Mutating a nanobody against a ribosomal L23/L25 protein

The target is a eukaryotic ribosomal protein L23/L25 N-terminal domain-containing protein: MKKIEDNDTLVFIVDRRANKQTIKAAVQDLYRVKVAKVNTLNCPRNVKKAYVKLPPDYDTIDVANRIGII

The starting nanobody, numbered sequentially along its chain, is: QVQLQESGGGLVQAGGSLRLSCAASGITIRNKIMAWYRQTPGKQRERIAIIQPRGSADYVDSVKGRFTISRDDAKNTMYLQMNSLIPEDTAVYYCNLRDPQTILGEEFWGRGTQVTVSS

Computed backbone of the complex, before any changes:
């Protein structure tokens, strides 16, 4: 699974029942980052992905490395 | 099956120290997020310390400077060093584990260990 998209977006697997606002709050709390936008996608095999866009002042690759997803 | 087992709790006088351990079995803690929570009766469980897979740690203000979370991935164990304890630290302490790639998904809990700080 590609974990970074568009140079500014982190990709997570989320509970399929989670809404965008709950996902945004969880990411900000868990990783202590600001989130600009959340989009979600329902994928095959009961998988939901969250596309979590960071504000432009973040280095997205650095954040991904610090939080352990790359 | 995944199990998290806390140990090291007990009774200690104010100003004293304790070290809690959380040993994992059935899962490696390597590349996992781990955290310590605590709970007093009648209140919600609160996260007091969290450690990222690469070792970056964060704390709530009430324990910052007094508590230190750490991990030893080779021993599959997380620790909480608790210094300068005060009666308000009295609680059941729980170990928590989750995958950093999965948000609002499955997480694992220990059974808890009691810490009691007497004045």
């Amino acid at each position: 699974m590609k974990k970074i998209e568009d140079n500014d977006t982190l990709v997570f697997i989320v509970d399929r029942r989670a809404n965008k606002q709950t996902i945004k709050a969880a990411v900000q709390d868990l990783y202590r980052v600001k989130v600009a936008k959340v989009n979600t996608l329902n994928c095959p095999r009961n998988v939901k992905k969250a596309y979590v866009k960071l504000p432009p002042d973040y280095d997205t690759i650095d954040v991904a490395n610090r939080i352990g997803i790359i | 099956q995944v199990q998290l087992q806390e140990s090291g709790g007990g009774l200690v006088q104010a100003g004293g120290s304790l070290r809690l351990s959380c040993a994992a079995s059935g899962i490696t803690i390597r590349n996992k997020i781990m955290a310590w929570y605590r709970q007093t009766p009648g209140k919600q469980r609160e996260r007091i310390a969290i450690i990222q897979p690469r070792g970056s740690a964060d704390y709530v203000d009430s324990v910052k400077g007094r508590f230190t979370i750490s991990r030893d991935d080779a021993k599959n164990t997380m620790y909480l060093q608790m210094n300068s304890l005060i009666p308000e630290d009295t609680a059941v302490y729980y170990c928590n584990l989750r995958d950093p790639q999965t948000i609002l998904g499955e997480e694992f809990w220990g059974r808890g260990t009691q810490v009691t700080v007497s004045s």

All structures and binding outcomes here are computed, not measured.

Problem: How does the mutant with Ile33 to Arg in CDR1 and Gln101 to Lys in CDR3 compare with the starting design in predicted affinity?

Solution: It falls far short and is dropped. No reliable pose emerges. Ile33 originally rests against target Leu30 and Tyr31, while Gln101 hydrogen-bonds to target Lys3. Positive charge may suit neither spot, but either mutation could be responsible.

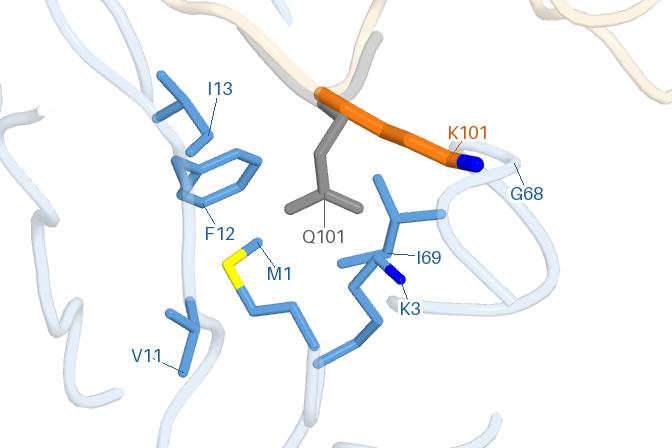
Gln101 to Lys near target Met1, Lys3 and Ile13, with the old side chain gray, the new one orange and target residues blue. Here and below, any dashes link polar atoms that lie close in one sampled model; only those that persist from model to model count as bonds in the text.

Problem: What would you expect Ile33 to Val, with Thr102 to Glu in CDR3, to do to binding?

Solution: Probably strengthen it, so both are kept. The contacts do not explain why: the smaller Val33 only grazes target Leu30 and Tyr31, and position 102 skims target Ile13 as before. Binder Pro100 gains contact with target Ile69, but binder Arg54 and Gln101 lose hydrogen bonds.

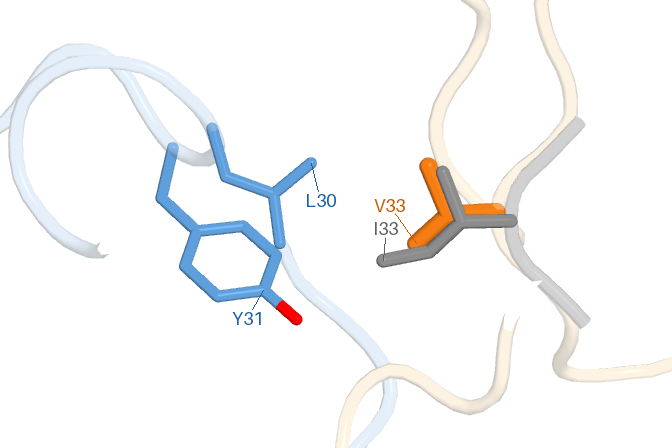
Ile33 to Val beside target Leu30 and Tyr31.

Problem: Would Asp58 to Gln in CDR2 be predicted to mature affinity?

Solution: No, it erodes predicted affinity, and Asp58 stays. Gln58 makes fuller contact with target Arg32, and binder Arg54 gains hydrogen bonds, so contacts alone do not explain the decline. Losing a negative charge near that arginine may be the cost.

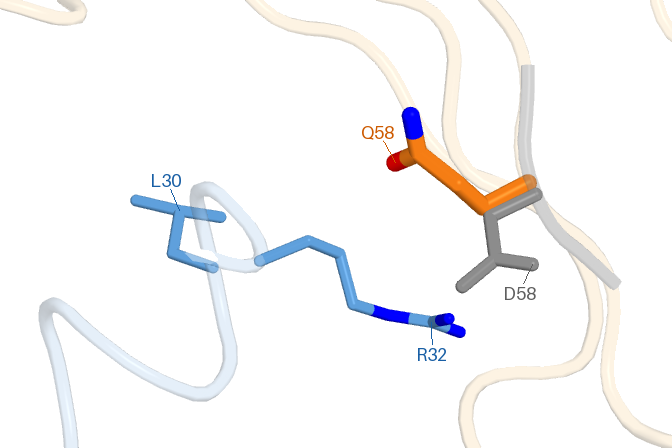
Asp58 to Gln near target Leu30 and Arg32.

Problem: With Ile103 to Thr and Leu104 to Arg in CDR3, is binding predicted to be more or less avid than the running best's?

Solution: Far less avid, and both are discarded. The mutant has no dependable pose. Ile103 had nestled among target Phe12, Val14, Val27 and Tyr31, and Leu104 against helical Thr22 and Ala26. Polar replacements plausibly suit this largely hydrophobic surface poorly.

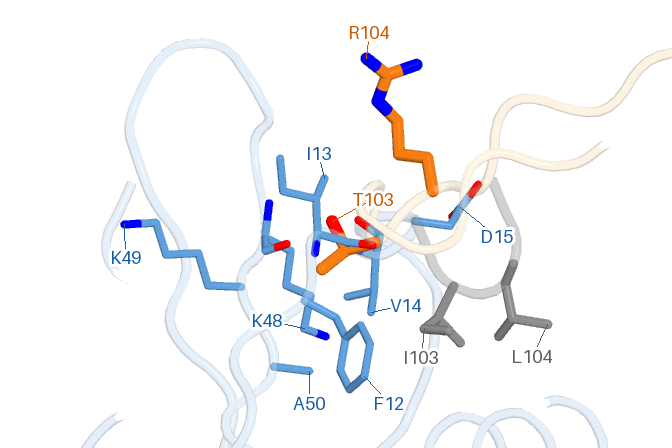
Ile103 to Thr and Leu104 to Arg, overlaid on the earlier pose, near target Phe12, Ile13, Val14 and Asp15.

Problem: Does Arg54 to Leu in CDR2, with Ile103 to Val, favour or disfavour predicted binding?

Solution: Neither, it seems, and the running best stands. Leu54 keeps little of the arginine's contact with target Asn65. Val103 retains target Phe12, Val27 and the backbone pairing with Ile13, exchanging Val14 and Tyr31 for Leu30. A smaller branched hydrophobe appears tolerable.

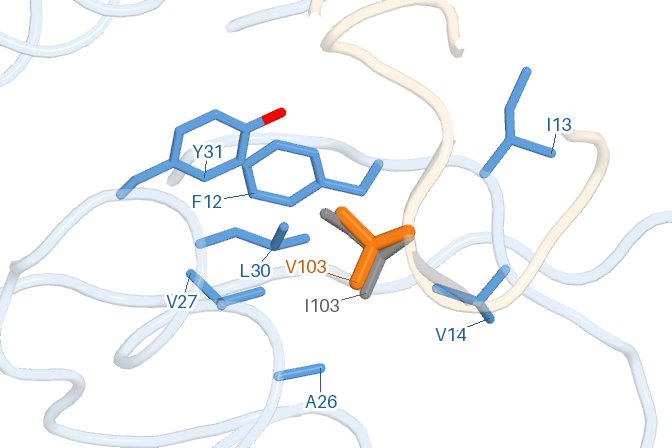
Ile103 to Val among target Phe12, Val27 and Leu30.

Problem: How does the mutant with Ala57 to Thr in CDR2 and Glu102 to Val compare with the running best?

Solution: It is predicted to outperform it, and both are kept. Position 57 makes no lasting contact either way, and 102 still only brushes target Ile13. Elsewhere, backbone bonding appears between binder Leu104 and target Asp15, and binder Arg54 bonds to the target Ile70 backbone. Valine favours extended strands and may steady CDR3, though its effect is not isolated.

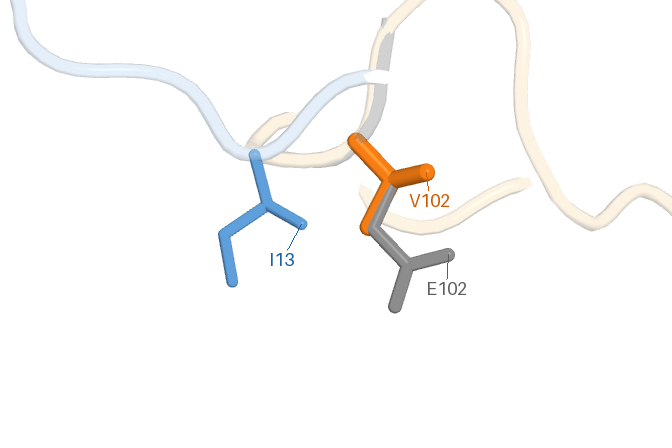
Glu102 to Val beside target Ile13.

Problem: What would you expect Leu104 to Asn to do to binding?

Solution: Probably weaken it greatly, so leucine stays. No trustworthy pose remains. Leu104 had covered target Thr22, Ile23 and Ala26, and asparagine is similar in size but polar. This lone mutation suggests that hydrophobic burial here is central.

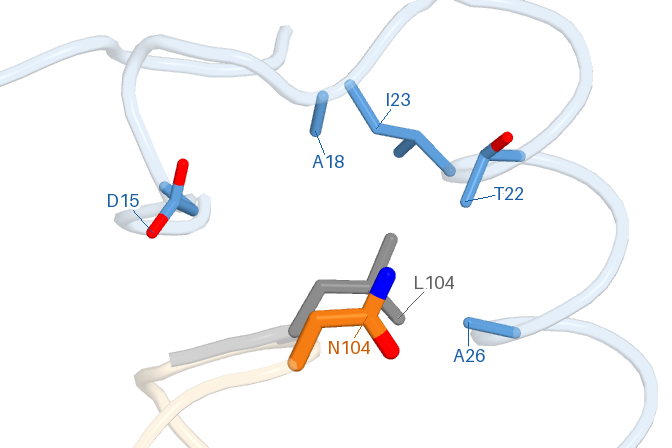
Leu104 to Asn near target Thr22, Ile23 and Ala26.

Problem: Would Ile103 to Gln with Leu104 to Tyr be predicted to mature affinity?

Solution: No, predicted affinity erodes sharply, and neither is kept. The mutant cannot be placed reliably. Glutamine would bring an amide against target Phe12 and Val27, while tyrosine may be too bulky for leucine's place on the helix.

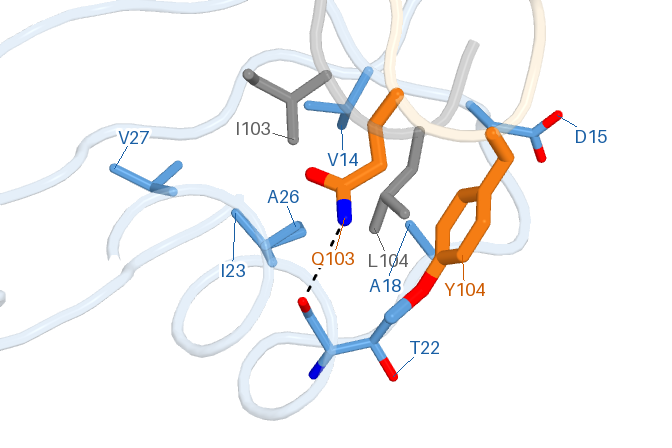
Ile103 to Gln and Leu104 to Tyr near target Val14, Ile23, Ala26 and Val27.

Problem: With Arg54 to Thr and Ile103 to Leu, is predicted binding more or less avid?

Solution: Less avid, so the running best stands. Thr54 gives up hydrogen bonds to target Asn65 and the Ile70 backbone for one to the Arg66 backbone. Leu103 exchanges target Tyr31 for Val14, and binder Leu104 loses its backbone bonding to target Asp15. Either mutation could account for the decline.

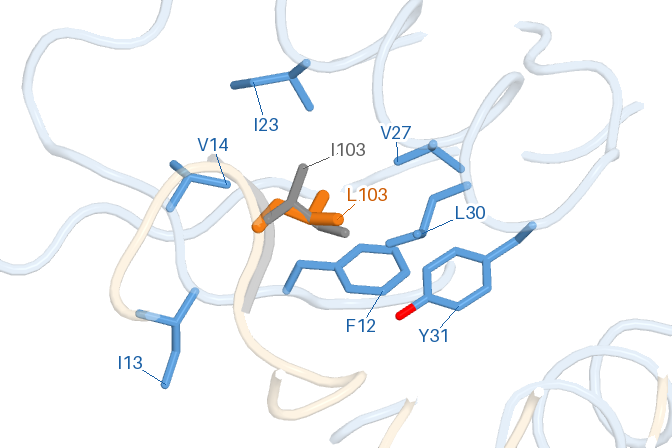
Ile103 to Leu among target Phe12, Val14, Val27 and Tyr31.

Problem: Does Arg98 to Ser in CDR3, with Leu104 to Lys, favour or disfavour predicted binding?

Solution: It strongly disfavours it, and both are dropped. Ser98 no longer reaches target Leu30. Lys104 keeps target Thr22 but loses Ile23, Ala26 and the backbone bonding to Asp15. Both mutations shed hydrophobic contact, which probably hurts.

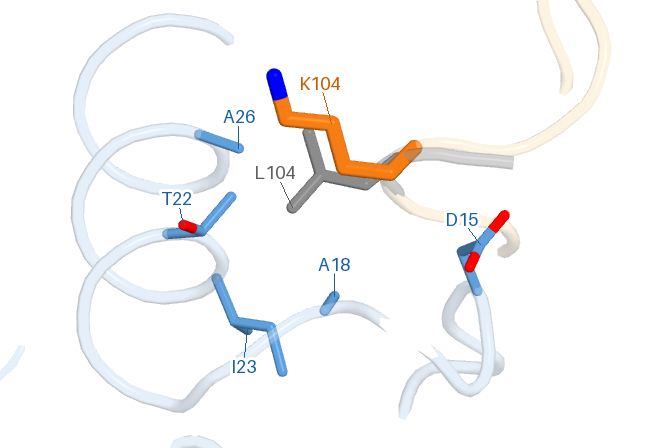
Leu104 to Lys near target Asp15, Thr22, Ile23 and Ala26.

Problem: How does the mutant with Gln52 to Leu in CDR2 compare with the running best?

Solution: It comes out ahead in predicted affinity, and Leu52 is kept. Glutamine's hydrogen bond to the target Leu30 backbone goes, but leucine keeps target Tyr31 and adds Arg66. Binder Ser56 also meets target Arg66, and binder Pro100 meets target Ile67. Better nonpolar packing apparently outweighs the lost bond.

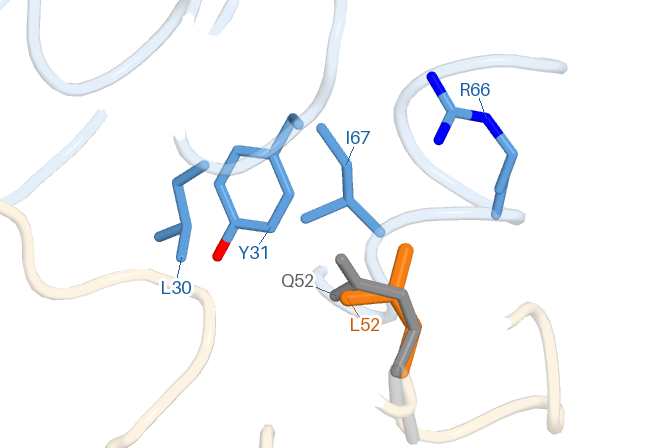
Gln52 to Leu near target Leu30, Tyr31, Arg66 and Ile67.

Problem: What would you expect Ser56 to Asp in CDR2, with Val102 to Ser, to do to binding?

Solution: Probably weaken it, so neither is kept. Asp56 lies against target Arg66 as serine did, without forming a salt bridge, and Ser102 still just skims target Ile13. The unchanged contacts leave the decline unexplained.

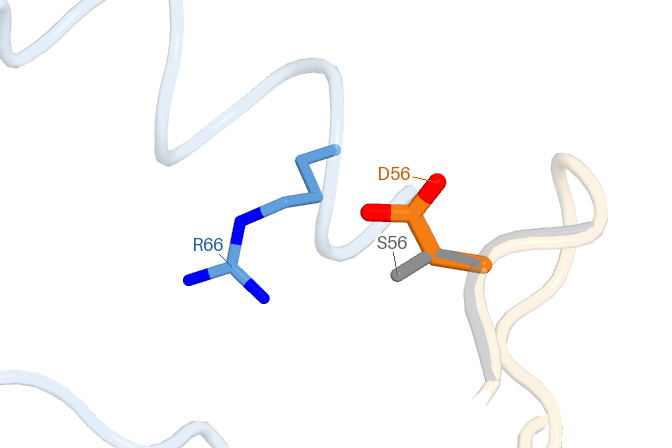
Ser56 to Asp beside target Arg66.

Problem: Would Leu52 to Trp be predicted to mature affinity?

Solution: No, it lowers predicted affinity, and leucine stays. Tryptophan keeps target Tyr31 and trades Arg66 for Arg32 and Ile67. However, binder Arg47 and Ile50 lose target Leu30, and binder Pro100 loses target Ile67. The large ring seems to crowd out its neighbours.

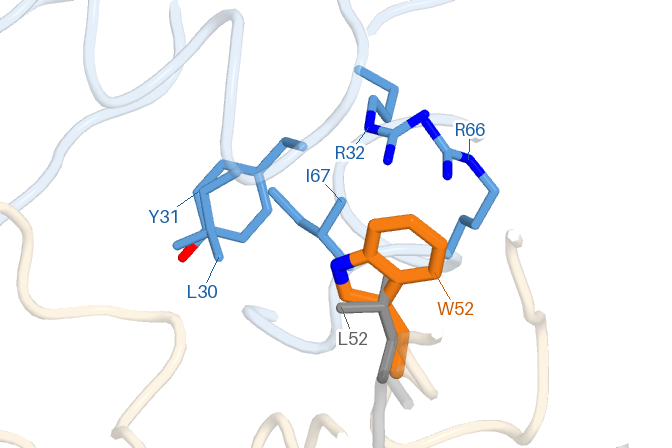
Leu52 to Trp near target Tyr31, Arg32, Arg66 and Ile67.

Problem: With Asp58 to Glu and Gln101 to Ala, is predicted binding more or less avid?

Solution: About equally avid, and the running best stands. Glu58 keeps its charge and its contact with target Arg32, though not the salt bridge. Ala101 loses target Met1, Lys3 and the hydrogen bond to the Val11 backbone, but still pairs with the Ile13 backbone. That pairing may matter more than the side chain.

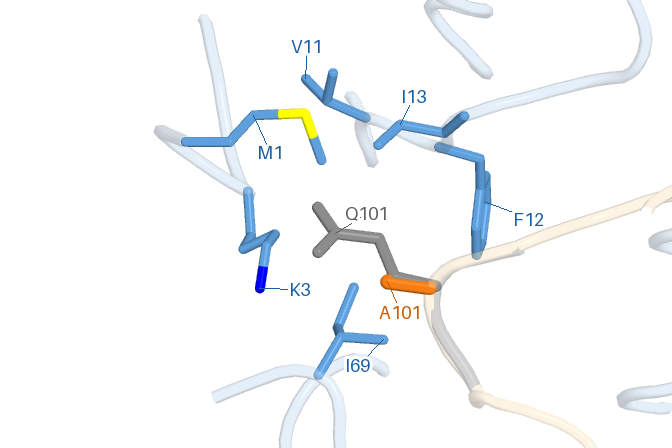
Gln101 to Ala near target Met1, Lys3, Val11 and Ile13.

Problem: Does Ile50 to Tyr in CDR2, with Ile103 to Leu, favour or disfavour predicted binding?

Solution: It disfavours it, and both are dropped. Tyr50 keeps contact with target Leu30 and adds a hydrogen bond to its backbone, while binder Arg47 loses that residue. Leu103 keeps isoleucine's partners. Both mutants carrying Leu103 decline, hinting that its shape fits less well, but it never appears alone.

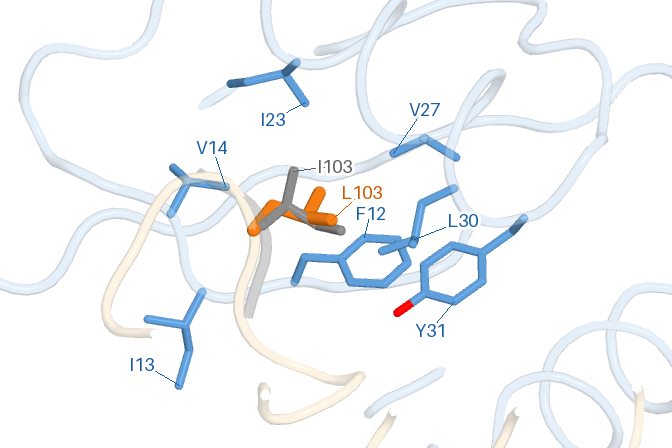
Ile103 to Leu among target Phe12, Ile13, Val14 and Val27.

Problem: How does the mutant with Asp58 to Val and Pro100 to Ser in CDR3 compare with the running best?

Solution: It falls far short in predicted affinity and is discarded. Val58 touches target Arg32 but cannot form the salt bridge. Ser100 replaces proline's packing against target Ile67, Gly68 and Ile69 with hydrogen bonds to the Ile67 and Gly68 backbones. Lost charge, packing and loop rigidity could all contribute.

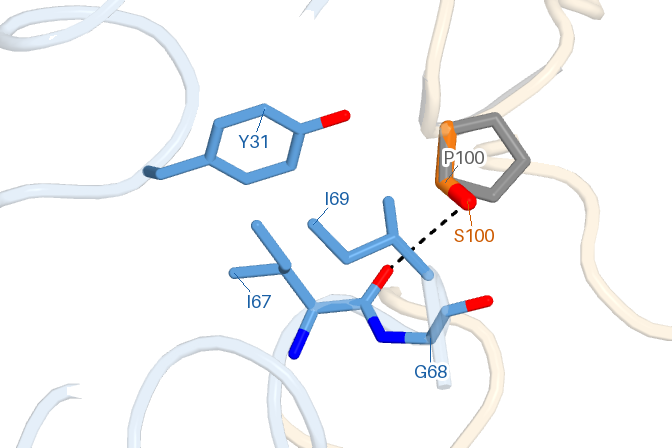
Pro100 to Ser near target Tyr31, Ile67, Gly68 and Ile69.

Problem: What would you expect Ile103 to Glu with Leu104 to Ile to do to binding?

Solution: Probably weaken it severely, so neither is kept. No credible pose is found. Burying a carboxylate among target Phe12, Val14 and Val27 is the likelier cause, although the conservative mutation at 104 is not tested separately.

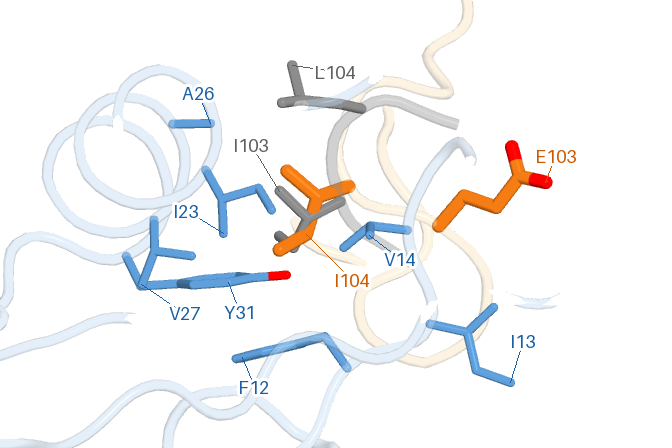
Ile103 to Glu and Leu104 to Ile near target Phe12, Val14, Ile23 and Val27.

Problem: Would Tyr59 to Asn in CDR2, with Ile103 to Val, be predicted to mature affinity?

Solution: No, predicted affinity stays about flat, and the running best stands. Asn59 gives up only a glancing contact with target Arg32. Val103 exchanges target Val14 for Ala26 while keeping Phe12, Val27 and the Ile13 backbone pairing, so valine again seems acceptable.

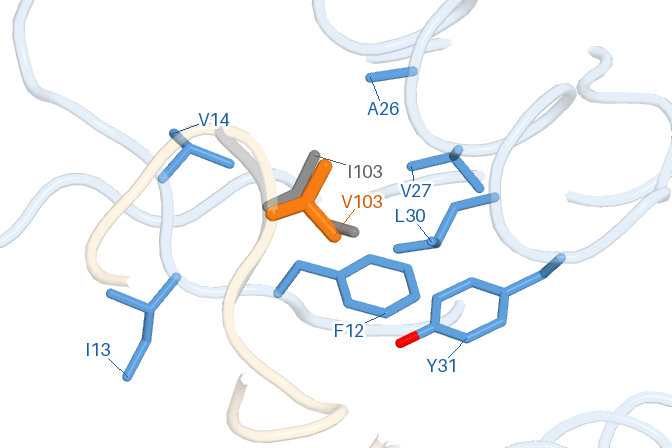
Ile103 to Val among target Phe12, Ala26 and Val27.

The best design overall carries Ile33 to Val, Gln52 to Leu, Ala57 to Thr and Thr102 to Val, and is predicted to bind far better than the start: QVQLQESGGGLVQAGGSLRLSCAASGITIRNKVMAWYRQTPGKQRERIAIILPRGSTDYVDSVKGRFTISRDDAKNTMYLQMNSLIPEDTAVYYCNLRDPQVILGEEFWGRGTQVTVSS

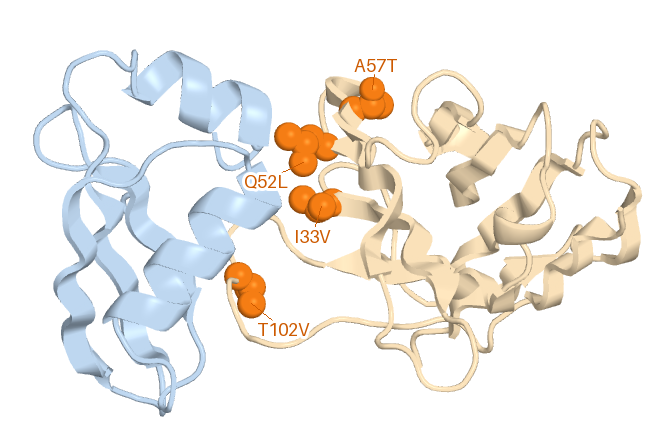
The final complex, with the target pale blue, the binder pale orange and side chains that differ from the start as orange spheres.

The predictions favour a CDR3 that pairs its backbone with target Ile13 and Asp15 and fills the hydrophobic surface between strand and helix. That means isoleucine or valine at binder position 103, against target Phe12 and Val27, and leucine at 104, against target Thr22, Ile23 and Ala26. Every mutant with a polar or charged residue at either position fares far worse. Binder Pro100 is worth retaining against target Ile67 to Ile69, while the side chain at 101 seems less critical.

Around target Leu30 and Tyr31, the predictions favour moderately sized hydrophobes such as binder Ile50 and Leu52, and argue against tryptophan at 52. They also favour an acid at binder position 58, facing target Arg32, while framework Arg47 forms a modelled salt bridge with target Asp29. Avoid giving up nonpolar packing merely to add hydrogen bonds.